Side-chain replacements in a nanobody against TsaE

The target was the tRNA threonylcarbamoyladenosine biosynthesis protein TsaE from Bacteroidota.

Target sequence: MKIIINDVNRIHEAARRFVDHMDNRKVFAFYGTMGAGKTTFIKAVCETLGVEDVITSPTFAIVNEYRTKATQQPIYHFDFYRIKKLEEVYDMGYEDYFYSGALCFLEWPELVDDILPADAVKVSIAEQADGTRMLEY

Starting nanobody, numbered sequentially along the chain: QVQLQESGGGLVQAGGSLRLSCAASGTIPETYHEGWYRQAPGKQREWVAGIFKNGNIPYADFVKGRFTISRDNAKNTVFLQMNSLKPEDTAVYYCNRRGFEYPRSDSPWGKGTQVTVSS

Co-folded model of the target and the binder:
Amino acid sequence: MKIIINDVNRIHEAARRFVDHMDNRKVFAFYGTMGAGKTTFIKAVCETLGVEDVITSPTFAIVNEYRTKATQQPIYHFDFYRIKKLEEVYDMGYEDYFYSGALCFLEWPELVDDILPADAVKVSIAEQADGTRMLEY
Amino acid sequence: QVQLQESGGGLVQAGGSLRLSCAASGTIPETYHEGWYRQAPGKQREWVAGIFKNGNIPYADFVKGRFTISRDNAKNTVFLQMNSLKPEDTAVYYCNRRGFEYPRSDSPWGKGTQVTVSS
């Protein structure tokens, strides 16, 4: 699946396409360099799903919990950028999130690759030569 | 305060089976997640399988298809049926409960039960 983000003003169009193609999948791991647009896109996806909370990268807290207004379903937003050891992920009780049935959006998932659920979706986001961003999964 | 007691471990040949039990006693709170965990020497304690309040019963990929978690509510007991055991399954096995608070809190960890799978 490929989704093109032409510019930041059209990011919610890309988010709607992403949401429409999530199916029953729950854990989405976002790969890309710093500045590729991971947090900005995750924010747009959450807004499209009806989250009214302030959405920021949880770099220091590791995980933020958001709720959709319509369903009160939790959405978990992870940032593993500052994690040094997999032990920290075990200590936080990652299983309570990844296997909960709630949506999980993961930034910087490289350290946790080996513990992702088998059905986790690996999403790449990269800036293209023409300045647009492409999501691929 | 809830107390958890693991039992049913032992020595078994590869390909064999064991059934672990986790008996809960004391004050048993409403539980978000009941889980089995394992820890091999020199490794982190890792999650194996769980029963969530919402009815989900997921398994870690390394045990999927071989292990079955179940619950007997009348006995306040959670079981782990372990089939097709491999030497890599050798570990101390623990059960634990998570409450509904955020961040979720663990029940006290017990001593666990040793599972040893010979080749």
């Amino acid at each position: 699946m490929k989704i093109i983000i032409n510019d930041v003003n059209r990011i919610h169009e890309a988010a709607r396409r992403f949401v429409d193609h999530m199916d029953n999948r729950k854990v989405f791991a976002f790969y890309g360099t710093m500045g590729a647009g991971k947090t900005t896109f995750i924010k747009a996806v959450c807004e499209t799903l009806g989250v009214e909370d302030v959405i920021t990268s949880p770099t220091f807290a590791i995980v933020n919990e958001y709720r959709t207004k319509a369903t009160q379903q939790p959405i978990y937003h992870f940032d593993f950028y500052r994690i040094k050891k997999l032990e920290e992920v075990y200590d936080m009780g990652y299983e309570d999130y990844f296997y909960s049935g709630a949506l999980c959006f993961l930034e910087w998932p490289e350290l946790v690759d080996d513990i992702l659920p088998a059905d986790a979706v690996k999403v790449s986001i990269a800036e293209q030569a023409d300045g647009t961003r492409m999501l691929e999964y | 305060q809830v107390q958890l007691q693991e039992s049913g471990g032992g020595l078994v040949q590869a390909g064999g089976s064991l059934r672990l039990s986790c008996a809960a006693s004391g004050t048993i709170p409403e539980t978000y997640h009941e889980g089995w965990y394992r820890q091999a020497p020199g490794k982190q304690r890792e999650w194996v399988a769980g029963i969530f309040k919402n009815g989900n019963i997921p398994y870690a990929d390394f045990v999927k298809g071989r292990f079955t978690i179940s619950r007997d509510n009348a006995k306040n007991t959670v079981f782990l049926q372990m089939n097709s055991l491999k030497p890599e399954d050798t570990a101390v096995y623990y059960c634990n409960r998570r409450g509904f608070e955020y961040p979720r809190s663990d029940s006290p960890w017990g001593k666990g039960t040793q599972v040893t799978v010979s080749s």

However plausible, all structures and binding effects described here were computed rather than measured.

In trial 1, with E34M+G99R+Y102E in the nanobody, the modelled complex seemed far more loosely bound than the starting one. Framework residue E34 and CDR3 residue G99 had made no steady contact, while Y102 had grazed the target's V63, E65 and Y97. The variant could not be placed reliably on the target. A glutamate near the target's E65 may have been repelled, or the other replacements may have disturbed the nanobody's own shape.

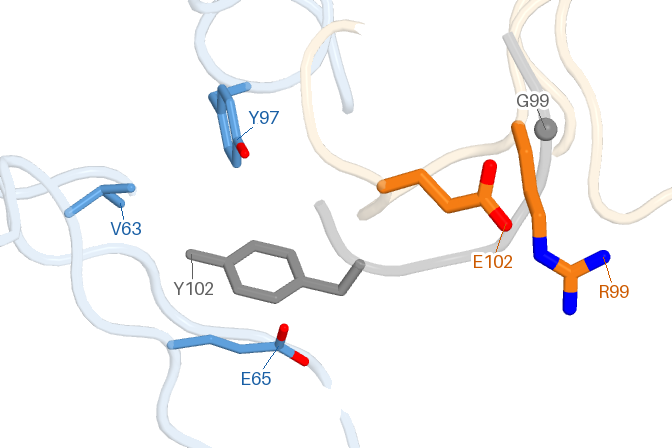
Y102E and G99R are shown near target V63, E65 and Y97, with old side chains gray, new ones orange and target residues blue. In every panel, a dashed line is a polar contact in that particular model; the text follows the consensus of the predictions, so the two can differ.

In trial 2, N54R+R98E+Y102E was predicted to be strongly unfavorable for binding. N54, in the nanobody's CDR2, had hydrogen-bonded to the backbone of target S100, and R98, in CDR3, had formed salt bridges with target E95 and D96. No dependable binding arrangement emerged. Reversing a positive charge beside two carboxylates was a likely cause, although that replacement was not tested alone.

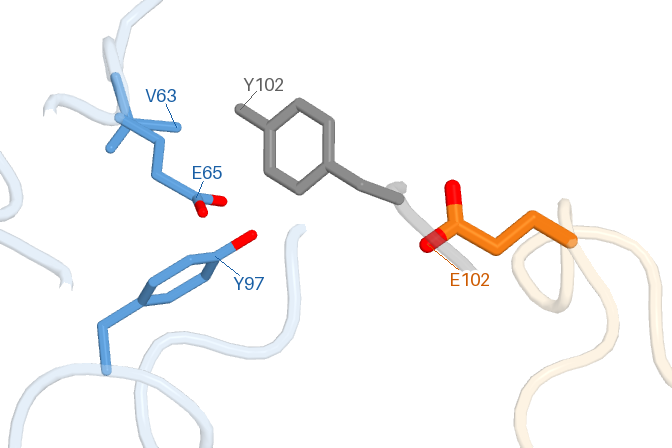
Y102E is shown near target V63, E65 and Y97, with the variant overlaid on the earlier design.

For the Y32L+F52L+Y102I variant of trial 3, the computed affinity declined sharply. Y32, in CDR1, had rested against target D96 and hydrogen-bonded to its backbone, while F52, in CDR2, had lain against target D96, Y99 and S100. All three replacements exchanged flat rings for branched aliphatic groups, which perhaps fitted this surface less well, but the variant's position was too uncertain to tell.

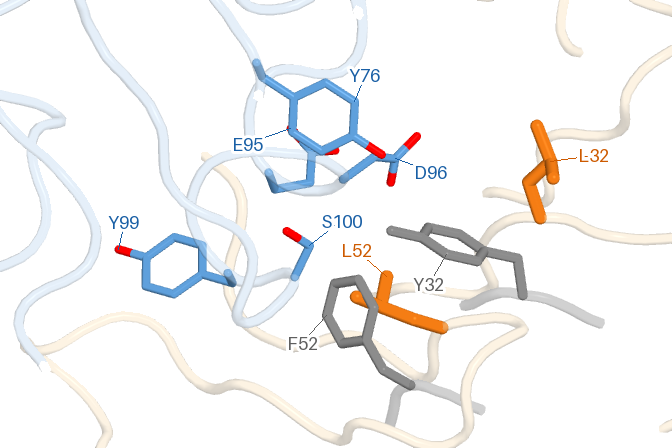
F52L and Y32L are shown with target Y76, E95, D96, Y99 and S100.

With F52L+P58R+R98Q in trial 4, the predicted complex seemed much looser. The nanobody's F52 and P58 had both leaned on target Y99, and neutral glutamine could not reproduce the salt bridges of R98. No clear binding mode remained, possibly because packing and charge pairing were disturbed together.

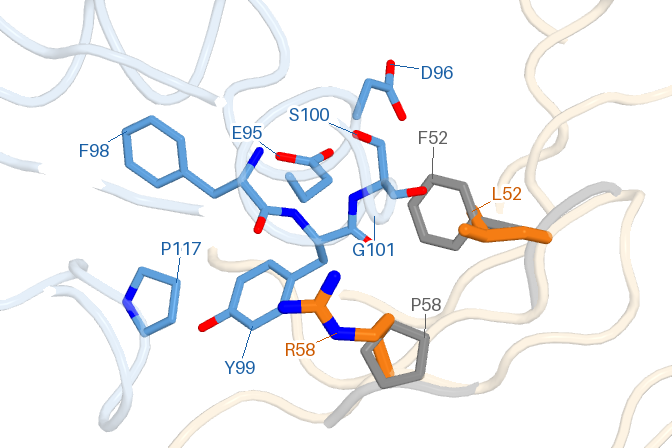
F52L and P58R are superimposed on the earlier complex near target E95, D96, Y99 and S100.

In trial 5, Y32R+F52L+N56E was computed to be highly unfavorable for binding. Besides removing two rings that had bordered target D96, it changed N56, a CDR2 residue hydrogen-bonded to the backbone of target S100. A glutamate side chain normally cannot donate such a bond, but without a trustworthy structure the cause stayed open. The starting nanobody remained the best design so far.

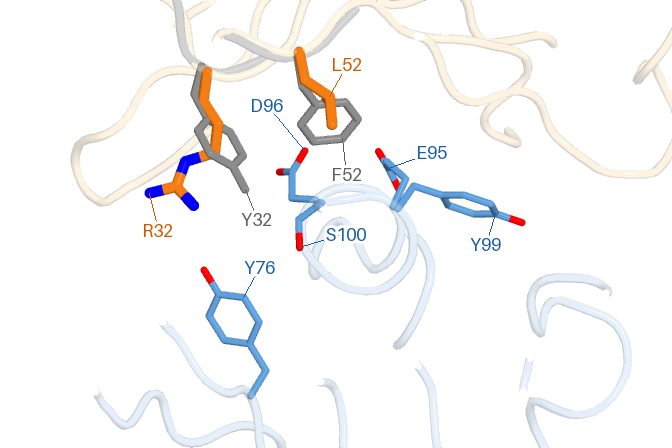
Y32R and F52L are overlaid on the earlier complex beside target Y76, D96, Y99 and S100.

For the H33N+E101G variant of trial 6, the predicted affinity improved. In CDR1, N33 hydrogen-bonded to target D96 just as histidine had, and CDR3 position 101 made no steady contact before or after. The differences lay elsewhere: the nanobody's F52 gained packing against target E95, and its F100 against target Y76 and D96, while its Y32 stopped packing against D96. Removing a negative charge near an acidic surface, or letting the loop bend at glycine, may have helped, though neither replacement was isolated. Both were carried forward.

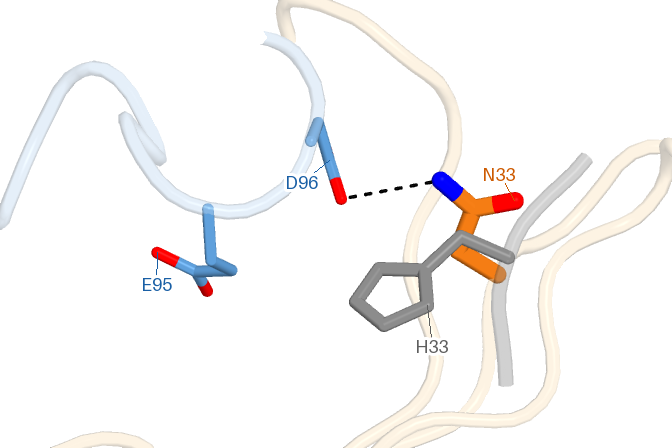
H33N is shown with target E95 and D96.

With F100L+Y102Q+D106E in trial 7, the modelled complex seemed more tightly bound. Among these CDR3 residues, F100 had lain against target Y76, D96 and Y97, whereas L100 had no steady partner. Position 102 traded a faint touch on target D91 for one on target F60, and position 106 stayed unengaged. The nanobody also lost the packing of F52 against target Y99 and a hydrogen bond from the R104 backbone to target D91. The contacts therefore did not explain the gain, but the variant became the best design so far.

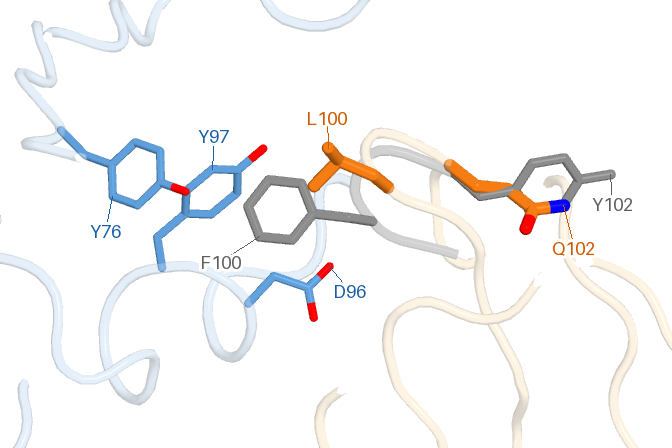
F100L and Y102Q are shown with target Y76, D96 and Y97.

In trial 8, F52R+Y59M+R98V was predicted to be very unfavorable for binding. The nanobody's F52 had covered target E95, D96 and S100, its Y59 had only brushed target Y99, and its R98 had paired with both acids. The variant found no convincing placement. Valine cannot form salt bridges, and a new arginine at position 52 apparently did not compensate.

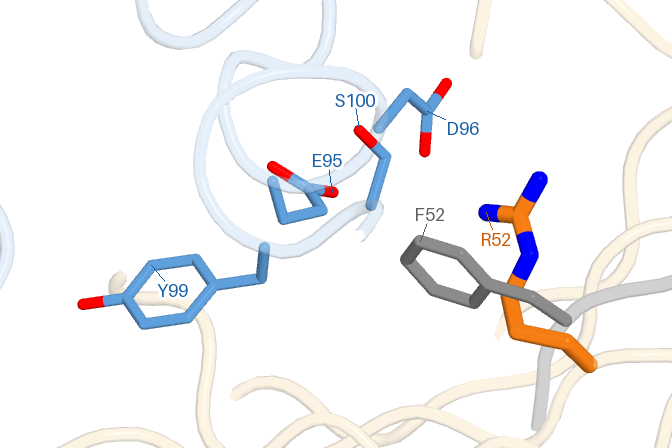
F52R is superimposed on the earlier complex near target E95, D96, Y99 and S100.

For the F52I+G101L+S105H variant of trial 9, the computed affinity fell steeply. In CDR3, S105 had hydrogen-bonded to target D91 through both backbone and side chain, and G101 had skimmed target T59 and F60. Larger residues may have crowded this loop while isoleucine removed the ring at position 52, but the new contacts could not be established.

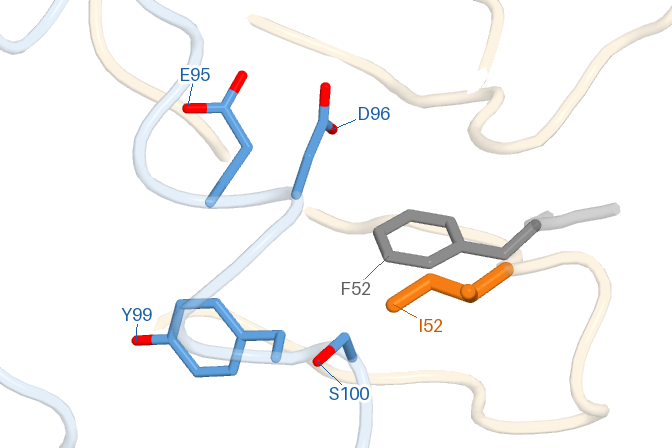
F52I is shown with target E95, D96, Y99 and S100.

With Y32F+G101F+Q102P in trial 10, the predicted complex seemed far more loosely bound. In the best design so far, Y32 rested on target D96, and the nanobody's G101 and Q102 lightly touched target F60. The variant had no well-defined position. Replacing flexible glycine and placing proline next to it could have restricted CDR3, though the lost tyrosine hydroxyl might also have mattered.

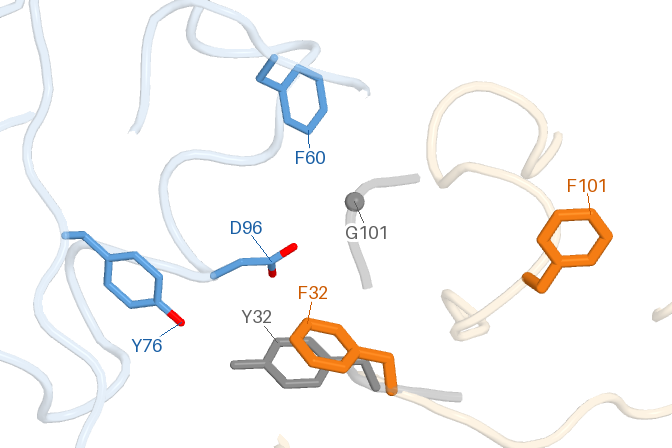
G101F and Y32F are overlaid on the earlier complex near target F60, Y76 and D96.

In trial 11, P58G+S107T was strongly unfavorable for modelled binding. The nanobody's P58 had sat against target Y99, whereas its S107 had no lasting contact. Proline offers a rigid, nonpolar ring to an aromatic neighbor, and glycine offers neither surface nor rigidity. That loss was the more obvious suspect, although the variant gave no reliable structure to check.

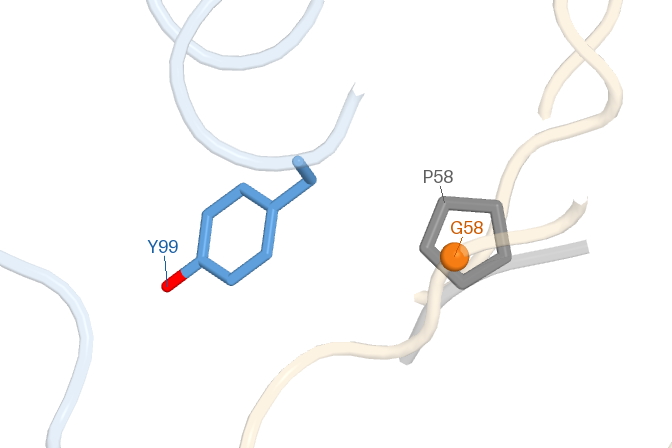
P58G is shown beside target Y99.

For the Y32S+F52Y+Y59R variant of trial 12, the predicted affinity declined greatly. S32 lost the tyrosine's contact with target D96, and R59 still only grazed target Y99. Y52 stayed against target S100 but exchanged packing on target E95 and D96 for hydrogen bonds to the E95 backbone and to D96. Meanwhile the nanobody's N33 lost its bond to D96, although its L100 settled against target D96 and Y97 and its R104 backbone gained a bond to target D91. The new polar contacts perhaps failed to repay the lost interactions and the cost of shedding water.

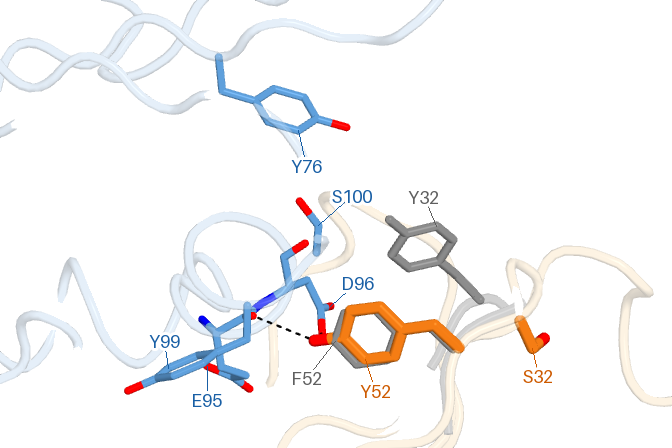
F52Y and Y32S are shown with target Y76, E95, D96, Y99 and S100.

With P103V+R104Y in trial 13, the computed complex seemed much more weakly held. In CDR3, P103 had nestled against target T59, F60 and D91. R104 had packed against target Y90 and D91, hydrogen-bonded to their backbones and formed a salt bridge with target E95. The variant could not be positioned with confidence, possibly because a stiff, bulky tyrosine suited this polar network poorly or valine altered the loop.

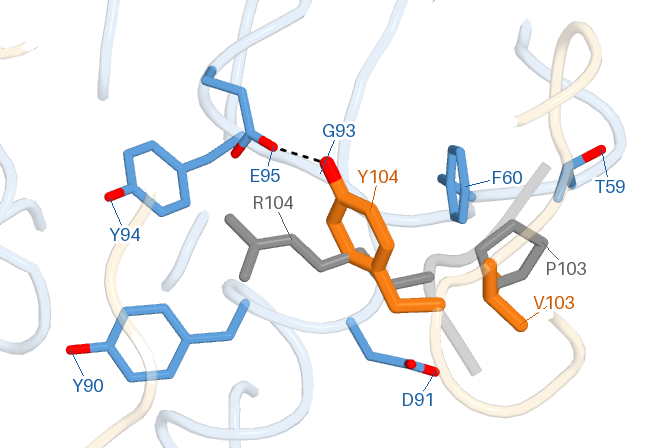
R104Y and P103V are shown with target T59, F60, Y90, D91 and E95.

In trial 14, N33K+N54V+G101H was predicted to be markedly unfavorable for binding. The nanobody's N33 had hydrogen-bonded to target D96, while its N54 and G101 had made only glancing contacts. No credible arrangement was obtained. Lysine complements aspartate in charge but may have been too long here, and the loss of glycine at position 101 was another possible cause.

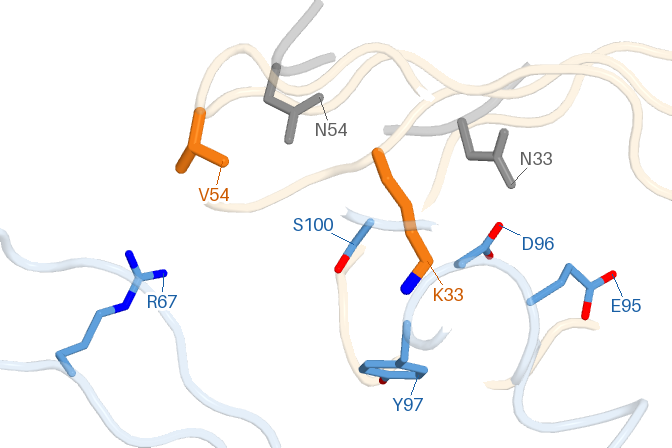
N33K and N54V are shown with target R67, E95, D96, Y97 and S100.

For the E30S+P103R+R104H variant of trial 15, the computed affinity improved. R103 gave up proline's contacts with target T59 and F60 but stayed against target D91 and formed a salt bridge with it. H104 kept the bonds to the backbones of target Y90 and D91, added one from its own backbone to D91, and no longer packed against Y90. It met target E95 with a hydrogen bond instead of a salt bridge. The nanobody's F52 regained target Y99, while position 30 in CDR1 remained out of steady contact. The new charge pair and the removal of a glutamate both plausibly suited this acidic site. All three replacements were carried forward.

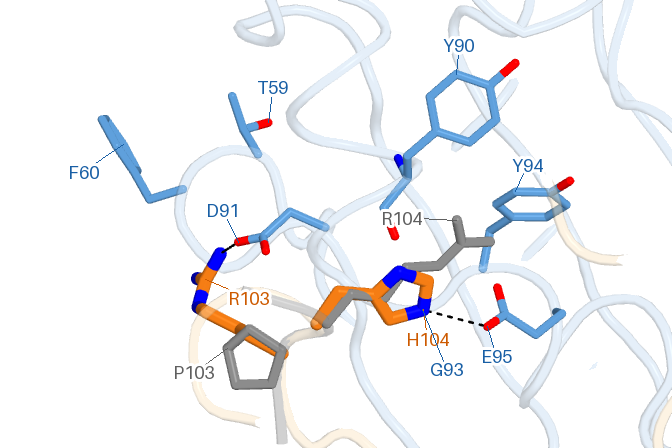
R104H and P103R are shown with target T59, F60, Y90, D91 and E95.

With T31S+H104R in trial 16, the modelled complex seemed about as tightly bound as before. Nanobody position 31 had no steady contact either way. Arginine at 104 recovered the salt bridge to target E95 and the packing against target Y90, but lost the extra backbone bond to target D91. The two side chains looked roughly interchangeable, suggesting that the previous gain owed more to P103R or E30S. The best design so far kept T31 and H104.

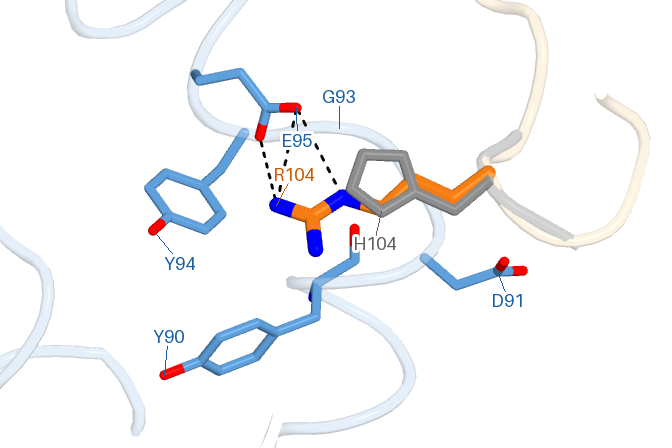
H104R is shown with target Y90, D91, G93, Y94 and E95.

In trial 17, N33T+H104N was unfavorable for predicted binding. T33 kept the hydrogen bond to target D96, and both it and the nanobody's Y32 gained packing there. N104 retained most of histidine's contacts, including the bond to target E95, but lost the extra backbone bond to target D91. Arginine had lost that bond without apparent penalty, so the contacts did not readily explain the decline.

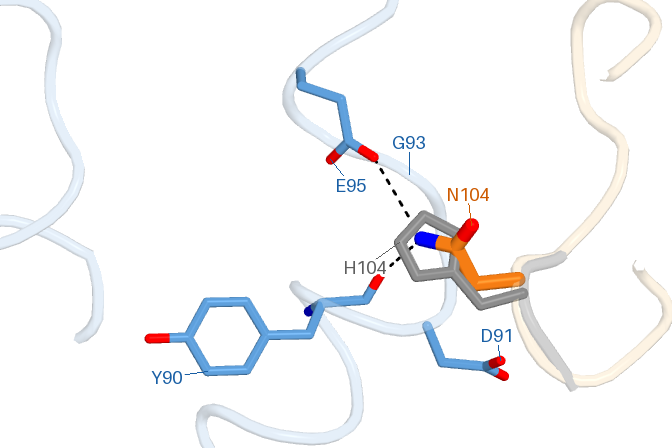
H104N is shown with target Y90, D91, G93 and E95.

For the P58L+Y59I+S105R variant of trial 18, the expected affinity dropped sharply. The nanobody's P58 and, faintly, Y59 had touched target Y99, while its S105 had hydrogen-bonded to target D91. The variant's placement was unresolved. Despite its complementary charge, arginine may not have fitted where the small serine did, and losing the proline could also have contributed.

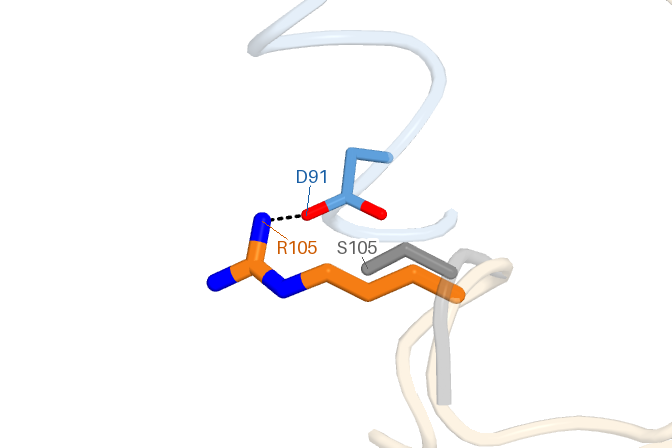
S105R is shown beside target D91.

The best design overall came from trial 15 and carried E30S+H33N+F100L+E101G+Y102Q+P103R+R104H+D106E. It was predicted to bind far better than the starting nanobody, with moderate confidence in the modelled interface.

Final sequence: QVQLQESGGGLVQAGGSLRLSCAASGTIPSTYNEGWYRQAPGKQREWVAGIFKNGNIPYADFVKGRFTISRDNAKNTVFLQMNSLKPEDTAVYYCNRRGLGQRHSESPWGKGTQVTVSS

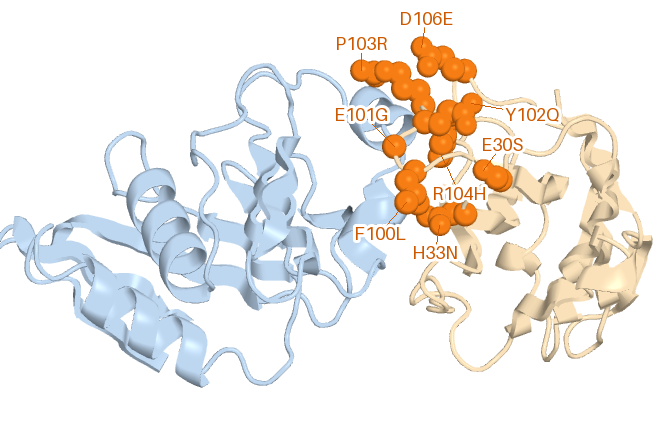
The whole final complex is shown with the target pale blue, the nanobody pale orange and side chains that differ from the start as orange spheres.

The predictions favored a binder that met the target's acidic D91, E95 and D96 with well-placed positive charges and hydrogen-bonding groups. In the nanobody, this meant arginine at 98 for E95 and D96, asparagine at 33 for D96, arginine at 103 and serine at 105 for D91, and histidine or arginine at 104 to link the target's Y90 and D91 backbones with E95. They also favored keeping the nonpolar rings of the nanobody's F52 and P58 against target Y99. Its N54 bonded to the backbone of target S100, and its framework residues Y37, Q44, W47 and D61, never varied, completed the interface at target E87, Y90, E95, Y99 and A118.

The predictions disfavored every variant that replaced the nanobody's F52, P58, R98 or S105, swapped its Y32 or N54, or put a bulky residue in place of its G101. Added positive charge was no guarantee of improvement, and neither were extra hydrogen bonds. Because the replacements always came in groups, each preference at a single position remained an inference.